Shaping a nanobody to the helices of tubulin-specific chaperone A

A helical surface that mixes acidic, basic and nonpolar side chains poses a chemical problem: a binder has to cover the greasy patches without stranding the neighboring charges away from water. Tubulin-specific chaperone A from Leotiomycetes presents such a site, and the binder here is a nanobody of 123 residues. Every structure and every effect on binding is computed, with no experiment behind it.

Target sequence: MAPPTPLAIATSSVNRLIKEEASYHKELSSQEARLAKLQDSTQEDENAEYQLKQERTAIEETRAVFPPLRQRIEDALEKLKDQLEAGQANGASEAEITAATETIENAKLAVSKK

Starting nanobody: QVQLVESGGALVQPGGSLRLSCAASGFTGDFLIARWYRQAPGKEREWVAGIARLLPTGSYEDSVKGRFTISRDDARNTVYLQMNSLKPEDTAVYYCAALVPDYDPDEDDQDYWGQGTQVTVSS

Modelled complex:
């Protein structure tokens, strides 16, 4: 097997970060749903106030990840754009160019979500 | 299959120190978030500390701030909880949990849990 090209490595790096971001969004959505359920019941139970505090802390931890993650995605995306330009000049395969181009579009969509 | 194994629980005197470890196996990536929980007899499980891979410092429940430190060793795929100035109210089974990404898009990202390790703080 030939070693992966710099373009393929850069493409994979961006794709990995996008998938990690999706995992954090899924976790956040699950946490927010749980918080909403706890809020509907907290006024009946002193124990629920403790559970609310726990859930809010976990949400803040998850939210705090997004600024540095977005920065890593932007940095990886910049590298990918550079490698795509170099690969086009050096005869990179059509498959690699297509994968990189699709990955750039997916990264733009991911970064534009809040 | 992903497994988390806690270790380091022991009987310790008040004011003592203990380091818990949570070793992960069965996956080829890093934790996204790792957390320590504890459960005392007859009480609900409570969050103690958390650390996200991308953040430089951990987060802590108020009652352990300044006494407990969560950290990670990426080379060993292990998360630690250093517990200092232990008090009898810290007596509990301590559990490690981790968010691990599933790079399969079918939404199998799950919190994984260890079996627990007993910490007892008593004279």
């Amino acid at each position: 097997m030939a070693p992966p090209t710099p373009l393929a490595i850069a493409t994979s790096s961006v794709n990995r970060l996008i998938k990690e971001e999706a995992s954090y969004h899924k976790e956040l959505s699950s946490q927010e749903a749980r918080l909403a359920k706890l809020q509907d019941s907290t006024q009946e139970d002193e124990n629920a106030e403790y559970q609310l505090k726990q859930e809010r802390t976990a949400i803040e931890e998850t939210r705090a990840v997004f600024p540095p993650l977005r920065q890593r995605i932007e940095d990886a995306l910049e590298k990918l754009k550079d490698q795509l330009e170099a690969g086009q000049a050096n005869g990179a395969s059509e498959a690699e160019i297509t994968a990189a181009t699709e990955t750039i579009e997916n990264a733009k969509l991911a970064v534009s979500k809040k | 299959q992903v497994q988390l194994v806690e270790s380091g629980g022991a009987l310790v005197q008040p004011g003592g120190s203990l380091r818990l470890s949570c070793a992960a196996s069965g996956f080829t990536g890093d934790f996204l978030i790792a957390r320590w929980y504890r459960q005392a007899p007859g009480k609900e499980r409570e969050w103690v500390a958390g650390i996200a891979r991308l953040l430089p410092t951990g987060s802590y429940e108020d009652s352990v701030k300044g006494r407990f430190t969560i950290s990670r060793d990426d080379a060993r795929n292990t998360v630690y909880l250093q517990m200092n100035s232990l008090k009898p109210e810290d007596t509990a089974v301590y559990y490690c949990a981790a968010l691990v990404p599933d790079y399969d898009p079918d939404e199998d990202d799950q919190d994984y849990w260890g079996q627990g390790t007993q910490v007892t703080v008593s004279s």

Numbering runs sequentially along each chain and follows no antibody scheme. CDR1, CDR2 and CDR3 are the nanobody's binding loops. Each variant is made from, and compared with, the best design so far, initially the starting nanobody.

Q: Does changing E to Y at position 107 do anything to binding at all?

A: Not really; it is predicted to be neutral, so E107 stays. This CDR3 glutamate has a backbone hydrogen bond with the target's K26, whereas tyrosine finds no lasting partner. That bond appears dispensable.

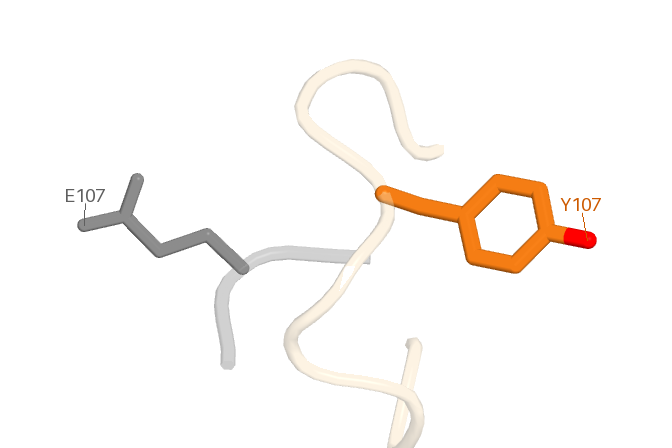
E to Y at position 107, with the old binder laid onto the new pose, the old side chain gray and the new one orange; target residues, blue in close-ups, are too distant to be drawn. Here and below, any dashes link polar atoms that lie close in one sampled model; a bond that most other predictions lack is treated as absent in the text.

Q: Does Q to Y at position 110 raise, lower or preserve binding?

A: It preserves predicted binding and is not kept. The glutamine in CDR3 has no stable contact with the target, while tyrosine rests against the target's K26. Covering a flexible lysine may be worth little.

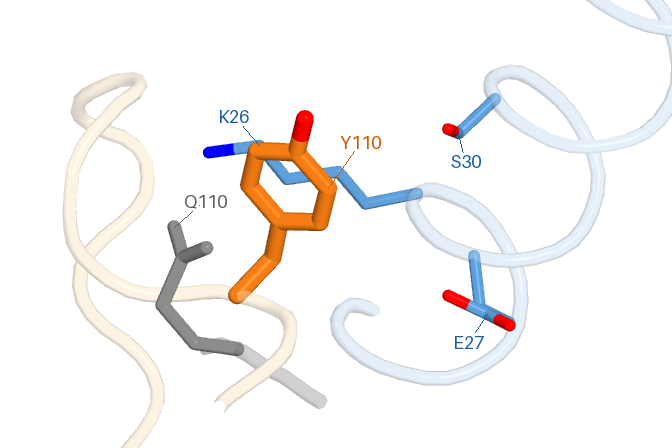
Q to Y at position 110, with target residues K26, E27 and S30.

Q: Does I to T at position 33 make this nanobody a better binder?

A: No, a worse one by prediction, so I33 stays. This CDR1 isoleucine lies against the target's Y24, and with threonine the complex cannot be modelled reliably. A smaller, more polar side chain probably covers the aromatic ring less well.

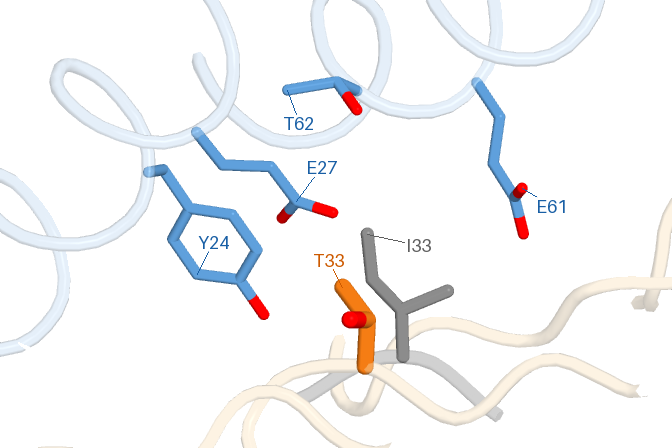
I to T at position 33, with target residues Y24, E27, E61 and T62.

Q: Should L to E at position 99 go into affinity maturation?

A: No; it is predicted to undermine binding severely. L99 in CDR3 sits against the target's E27, and the glutamate variant has no dependable binding geometry. Repulsion between neighboring carboxylates is the likely cause.

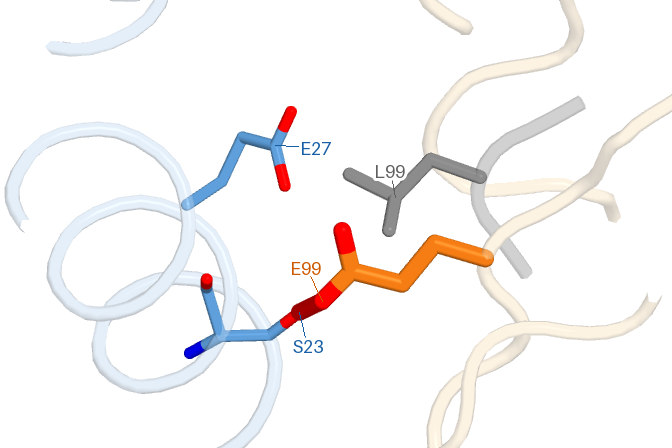
L to E at position 99, with target residues S23 and E27.

Q: Does Y to D at position 103 strengthen the nanobody's hold on the target?

A: No, computed binding stays roughly where it was, and Y103 remains. The CDR3 tyrosine touches the target's R16 and K19 and hydrogen bonds to its E20, while aspartate keeps no persistent contact. Even a well-connected residue can apparently contribute little overall.

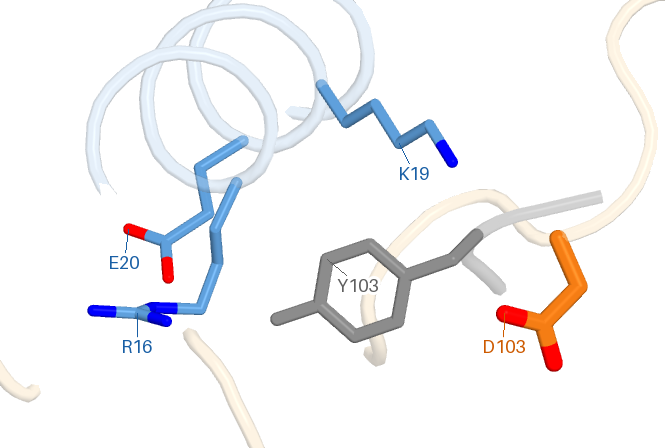
Y to D at position 103, with target residues R16, K19 and E20.

Q: Does S to H at position 59 hurt or help binding?

A: Neither, in the prediction, so S59 stays. This CDR2 serine only grazes the target's E61. The larger histidine makes fuller contact with that glutamate, to no evident benefit.

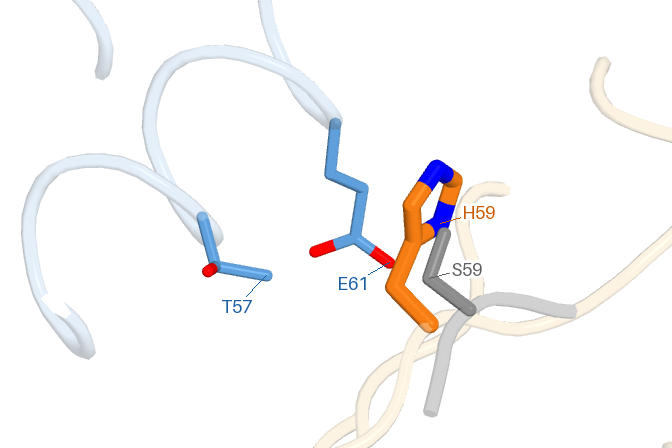
S to H at position 59, with target residues T57 and E61.

Q: Does R to D at position 35 have any effect on binding?

A: Yes, it greatly weakens predicted binding and is dropped. R35 in CDR1 forms salt bridges with the target's E27 and E61. Aspartate leaves the nanobody's placement uncertain, presumably because a negative charge now faces the acids that arginine complements.

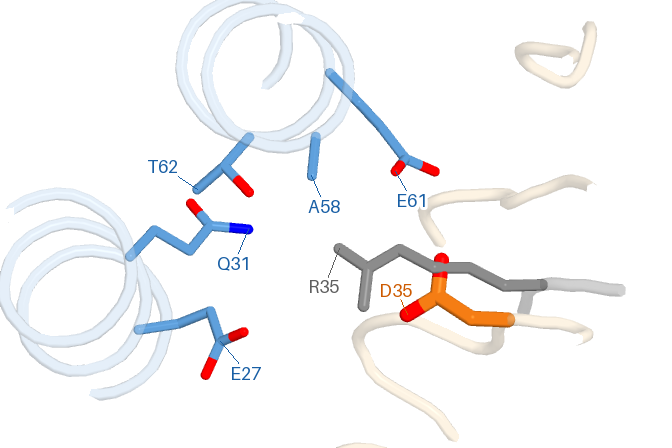
R to D at position 35, with target residues including E27, Q31 and E61.

Q: Does E to W at position 107 raise, lower or preserve binding?

A: It preserves modelled binding and is not adopted. Tryptophan gives up the backbone hydrogen bond with the target's K26 and makes no regular contact of its own. Meanwhile the binder's D102 gains a salt bridge to that lysine and a backbone hydrogen bond with the target's S23, which may compensate.

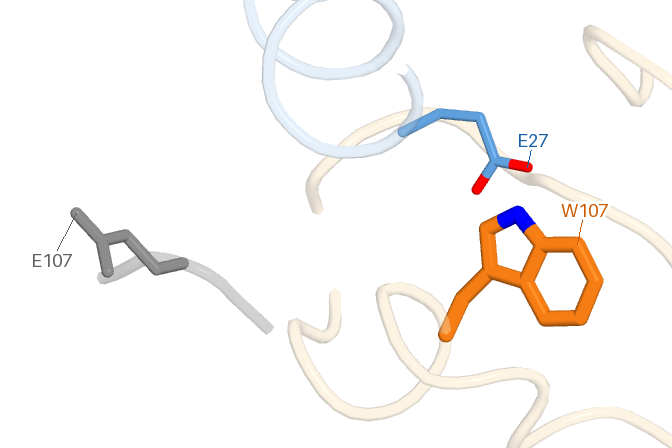
E to W at position 107, with the old binder laid onto the new pose and target residue E27 drawn.

Q: Does A to R at position 52 make for a better binder?

A: No, the prediction is a worse one, so the change is set aside. The CDR2 alanine just brushes the target's E61 and V65. Arginine presses against the target's E61, T62 and V65 and hydrogen bonds to T62 and the A58 backbone. However, the binder's R35 loses its salt bridge to E61, and framework residues E46 and W47 lose packing against the target's Y50 and T57. Fitting the long, charged chain may cost more than it returns.

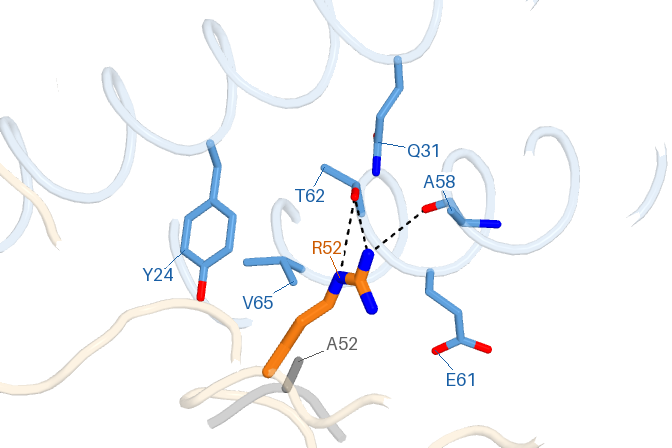
A to R at position 52, with target residues including A58, E61, T62 and V65.

Q: Does R to D at position 53 belong in affinity maturation?

A: No; it is expected to damage binding badly. R53 in CDR2 forms a salt bridge with the target's E20, though it also lies near the target's positive R72. Aspartate might seem a match for R72, yet no convincing bound arrangement emerges, suggesting that pairing with E20 matters more.

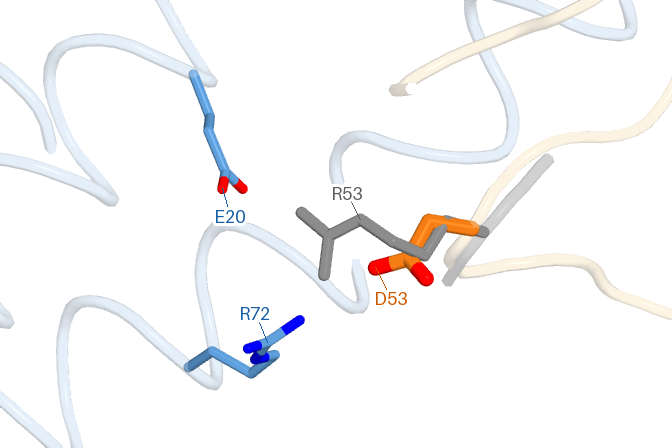
R to D at position 53, with target residues E20 and R72.

Q: Does R to N at position 35 tighten the nanobody's grip?

A: No, predicted binding gets far weaker, and R35 stays. Asparagine cannot form arginine's salt bridges with the target's E27 and E61, and the modelled complex is unreliable. Since a neutral residue fails as well as an acidic one, the position seems to need positive charge, reach or both.

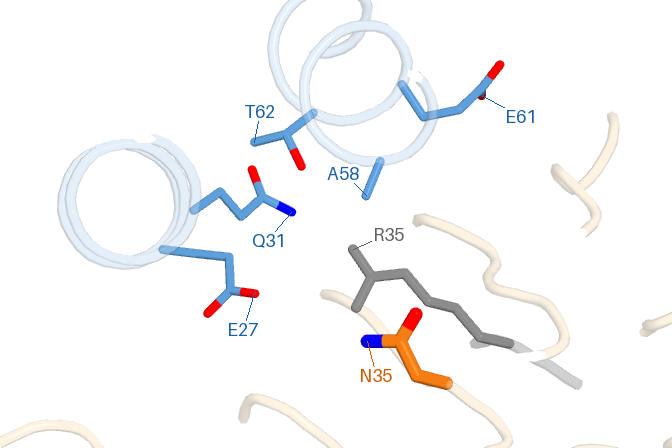
R to N at position 35, with target residues including E27, Q31 and E61.

Q: Does L to N at position 32 hurt or help binding?

A: It hurts predicted binding greatly and is discarded. L32 in CDR1 nestles against the target's E20 and Y24 and has a backbone hydrogen bond with Y24. Asparagine yields no trustworthy placement, probably because its short, polar side chain cannot replace leucine's nonpolar surface.

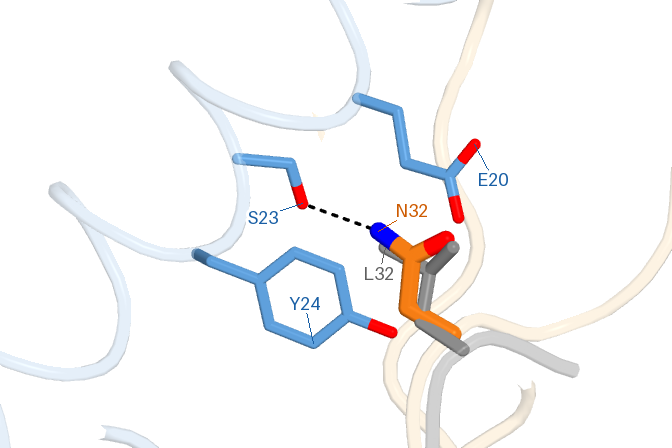
L to N at position 32, with target residues E20, S23 and Y24.

Q: Does L to K at position 54 do anything to binding?

A: Yes, it weakens computed binding, so L54 stays. This CDR2 leucine lies against the target's L69 and R72. Lysine loses L69 and brings a positive charge beside R72, a plausible reason for the decline. Contacts also shift elsewhere, with the binder's R35 losing its salt bridge to the target's E61.

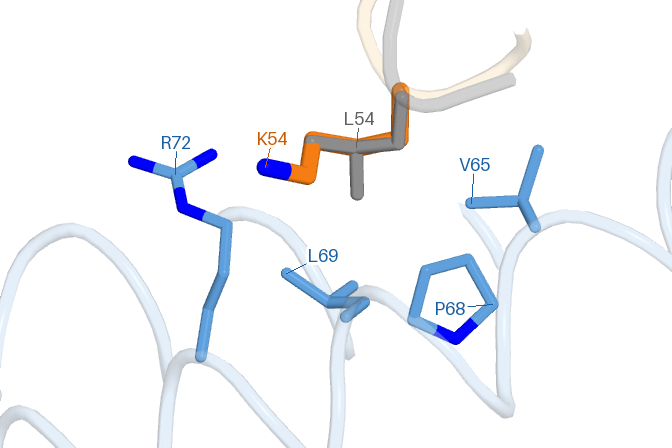
L to K at position 54, with target residues V65, P68, L69 and R72.

Q: Does P to S at position 105 raise, lower or preserve binding?

A: It raises predicted binding greatly, and this variant becomes the best design so far. The CDR3 proline has no sustained target contact, and serine merely skims the target's K19. The binder's D108 gains contact with the target's K26, while the binder's R35 loses its salt bridge to the target's E61. These contacts do not explain so large a gain. Removing proline's backbone constraint may let the loop settle more favorably.

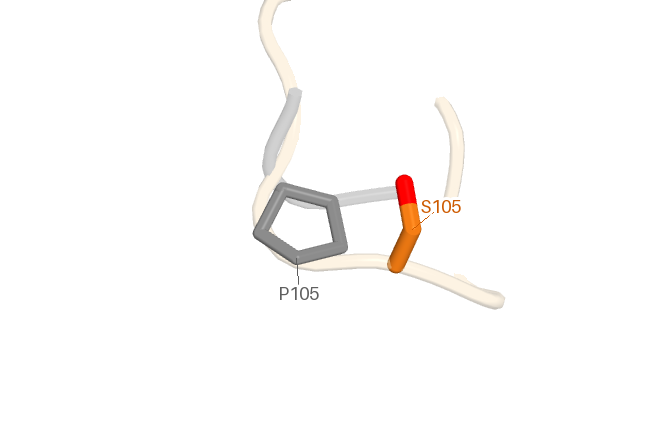
P to S at position 105, with no target residue near enough to be drawn.

Q: Does A to Y at position 52 make this nanobody a better binder?

A: Yes, it is predicted to, and Y52 joins S105 in the best design so far. Where alanine scarcely reaches the target, tyrosine fits against the target's Y24, E61, T62 and V65 and hydrogen bonds to Q31, T62 and the A58 backbone. It appears to fill a hollow with both nonpolar and polar walls. Nearby, the binder's I33 gains contact with the target's E27, and a hydrogen bond from the binder's S59 to the target's E61 replaces a backbone one from the binder's I51.

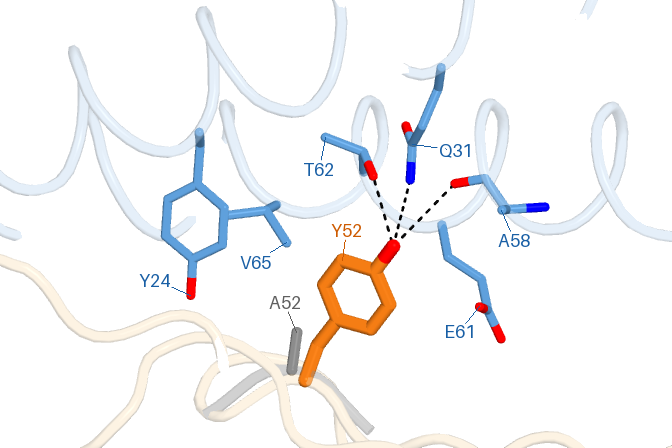
A to Y at position 52, with target residues Y24, Q31, A58, E61, T62 and V65.

Q: Should Y to F at position 52 go into affinity maturation?

A: No; it is predicted to undermine binding. Phenylalanine keeps the ring's contacts with the target's Y24, E61, T62 and V65 but lacks the hydroxyl that bonds to Q31, T62 and A58. The binder's L55 also loses contact with the target's V65, and new framework hydrogen bonds do not make up the difference. The comparison suggests that the hydroxyl contributes in its own right.

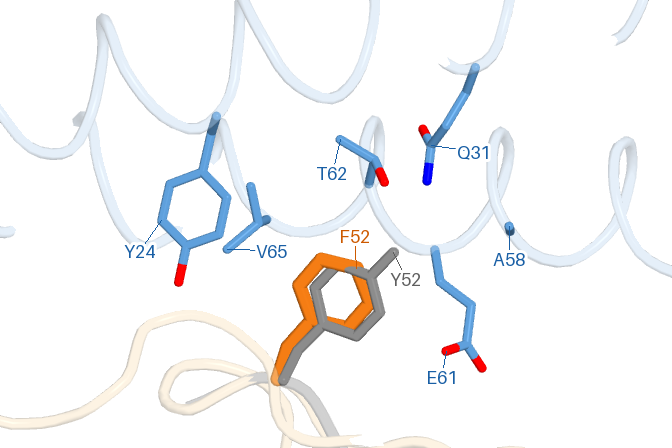
Y to F at position 52, with target residues Y24, Q31, A58, E61, T62 and V65.

Q: Does Y to R at position 52 strengthen the hold on the target?

A: No, modelled binding gets much weaker, so Y52 stays. Arginine hydrogen bonds to the target's T62 and A58 backbone and adds a salt bridge with E61, but loses the contacts with Y24 and Q31. Having ranked below alanine too, a flexible cation seems poorly suited to this hollow, even with an acid at hand.

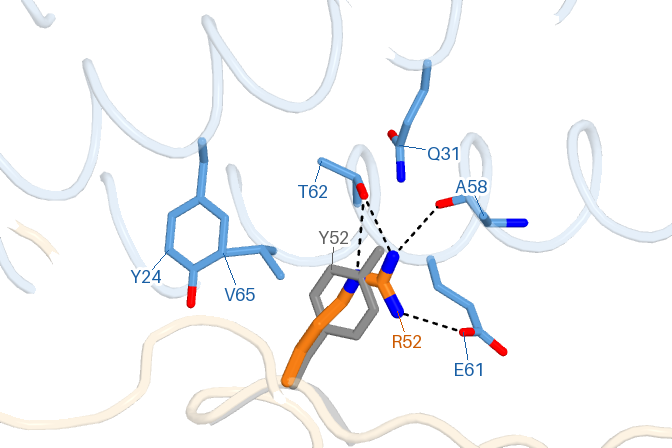
Y to R at position 52, with target residues Y24, Q31, A58, E61, T62 and V65.

Q: Does P to Q at position 101 hurt or help binding?

A: It helps predicted binding, and Q101 is carried forward with Y52 and S105. The CDR3 proline makes only glancing contact with the target's K19 and S23. Glutamine lies along K19 and hydrogen bonds to the target's R16 backbone. The binder's S105 and D109 also gain contacts with K19, while its Y103 lets go of the target's K19 and E20, and its Y52 loses the bond to the target's A58. The amide's reach and a freer loop may both contribute.

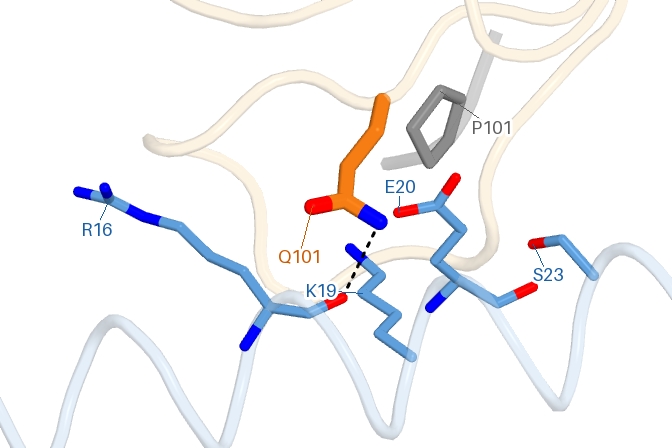
P to Q at position 101, with target residues R16, K19, E20 and S23.

Q: Does L to Q at position 32 affect binding at all?

A: Yes, it weakens predicted binding, so L32 stays. Glutamine retains the contact with the target's E20 and the backbone hydrogen bond with Y24, but no longer packs against that tyrosine. Together with the asparagine result, this points to a need for nonpolar contact with Y24.

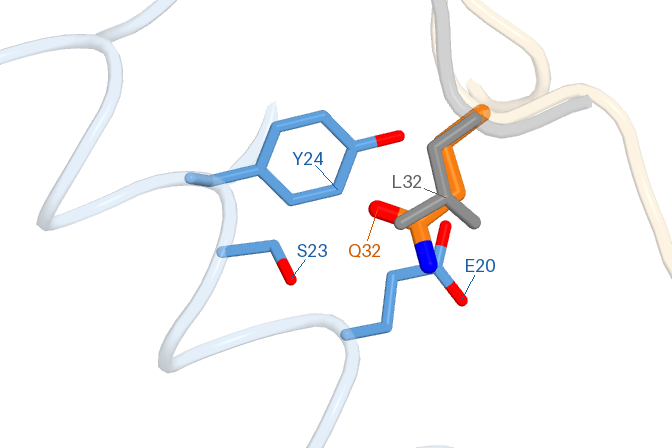
L to Q at position 32, with target residues E20, S23 and Y24.

The best design overall carries A to Y at position 52, P to Q at position 101 and P to S at position 105. It is predicted to bind far better than the start, and its interface is modelled with confidence.

Final nanobody: QVQLVESGGALVQPGGSLRLSCAASGFTGDFLIARWYRQAPGKEREWVAGIYRLLPTGSYEDSVKGRFTISRDDARNTVYLQMNSLKPEDTAVYYCAALVQDYDSDEDDQDYWGQGTQVTVSS

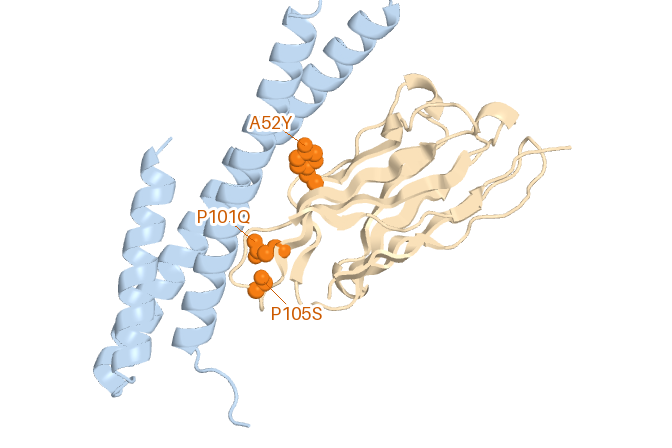
The whole final complex, with the target pale blue, the binder pale orange and the side chains that differ from the start as orange spheres.

Against this target, the predictions favor an interface anchored by CDR1 and CDR2. Nonpolar side chains at binder positions 32 and 33 cover the target's Y24, and leucine at 54 meets the target's L69 and R72. Arginines at binder positions 35 and 53 pair with the target's E27 and E20, respectively. Tyrosine is the best residue tried at position 52, offering a ring for packing and a hydroxyl for the target's T62. In CDR3, glutamine at 101 and serine at 105 are favored over proline near the target's K19, while the changes tried at 59, 103, 107 and 110 make little difference.

The predictions argue against polar replacements at binder positions 32 and 33, acids at 35, 53 or 99, a short neutral residue at 35, and positive charge at 52 or 54.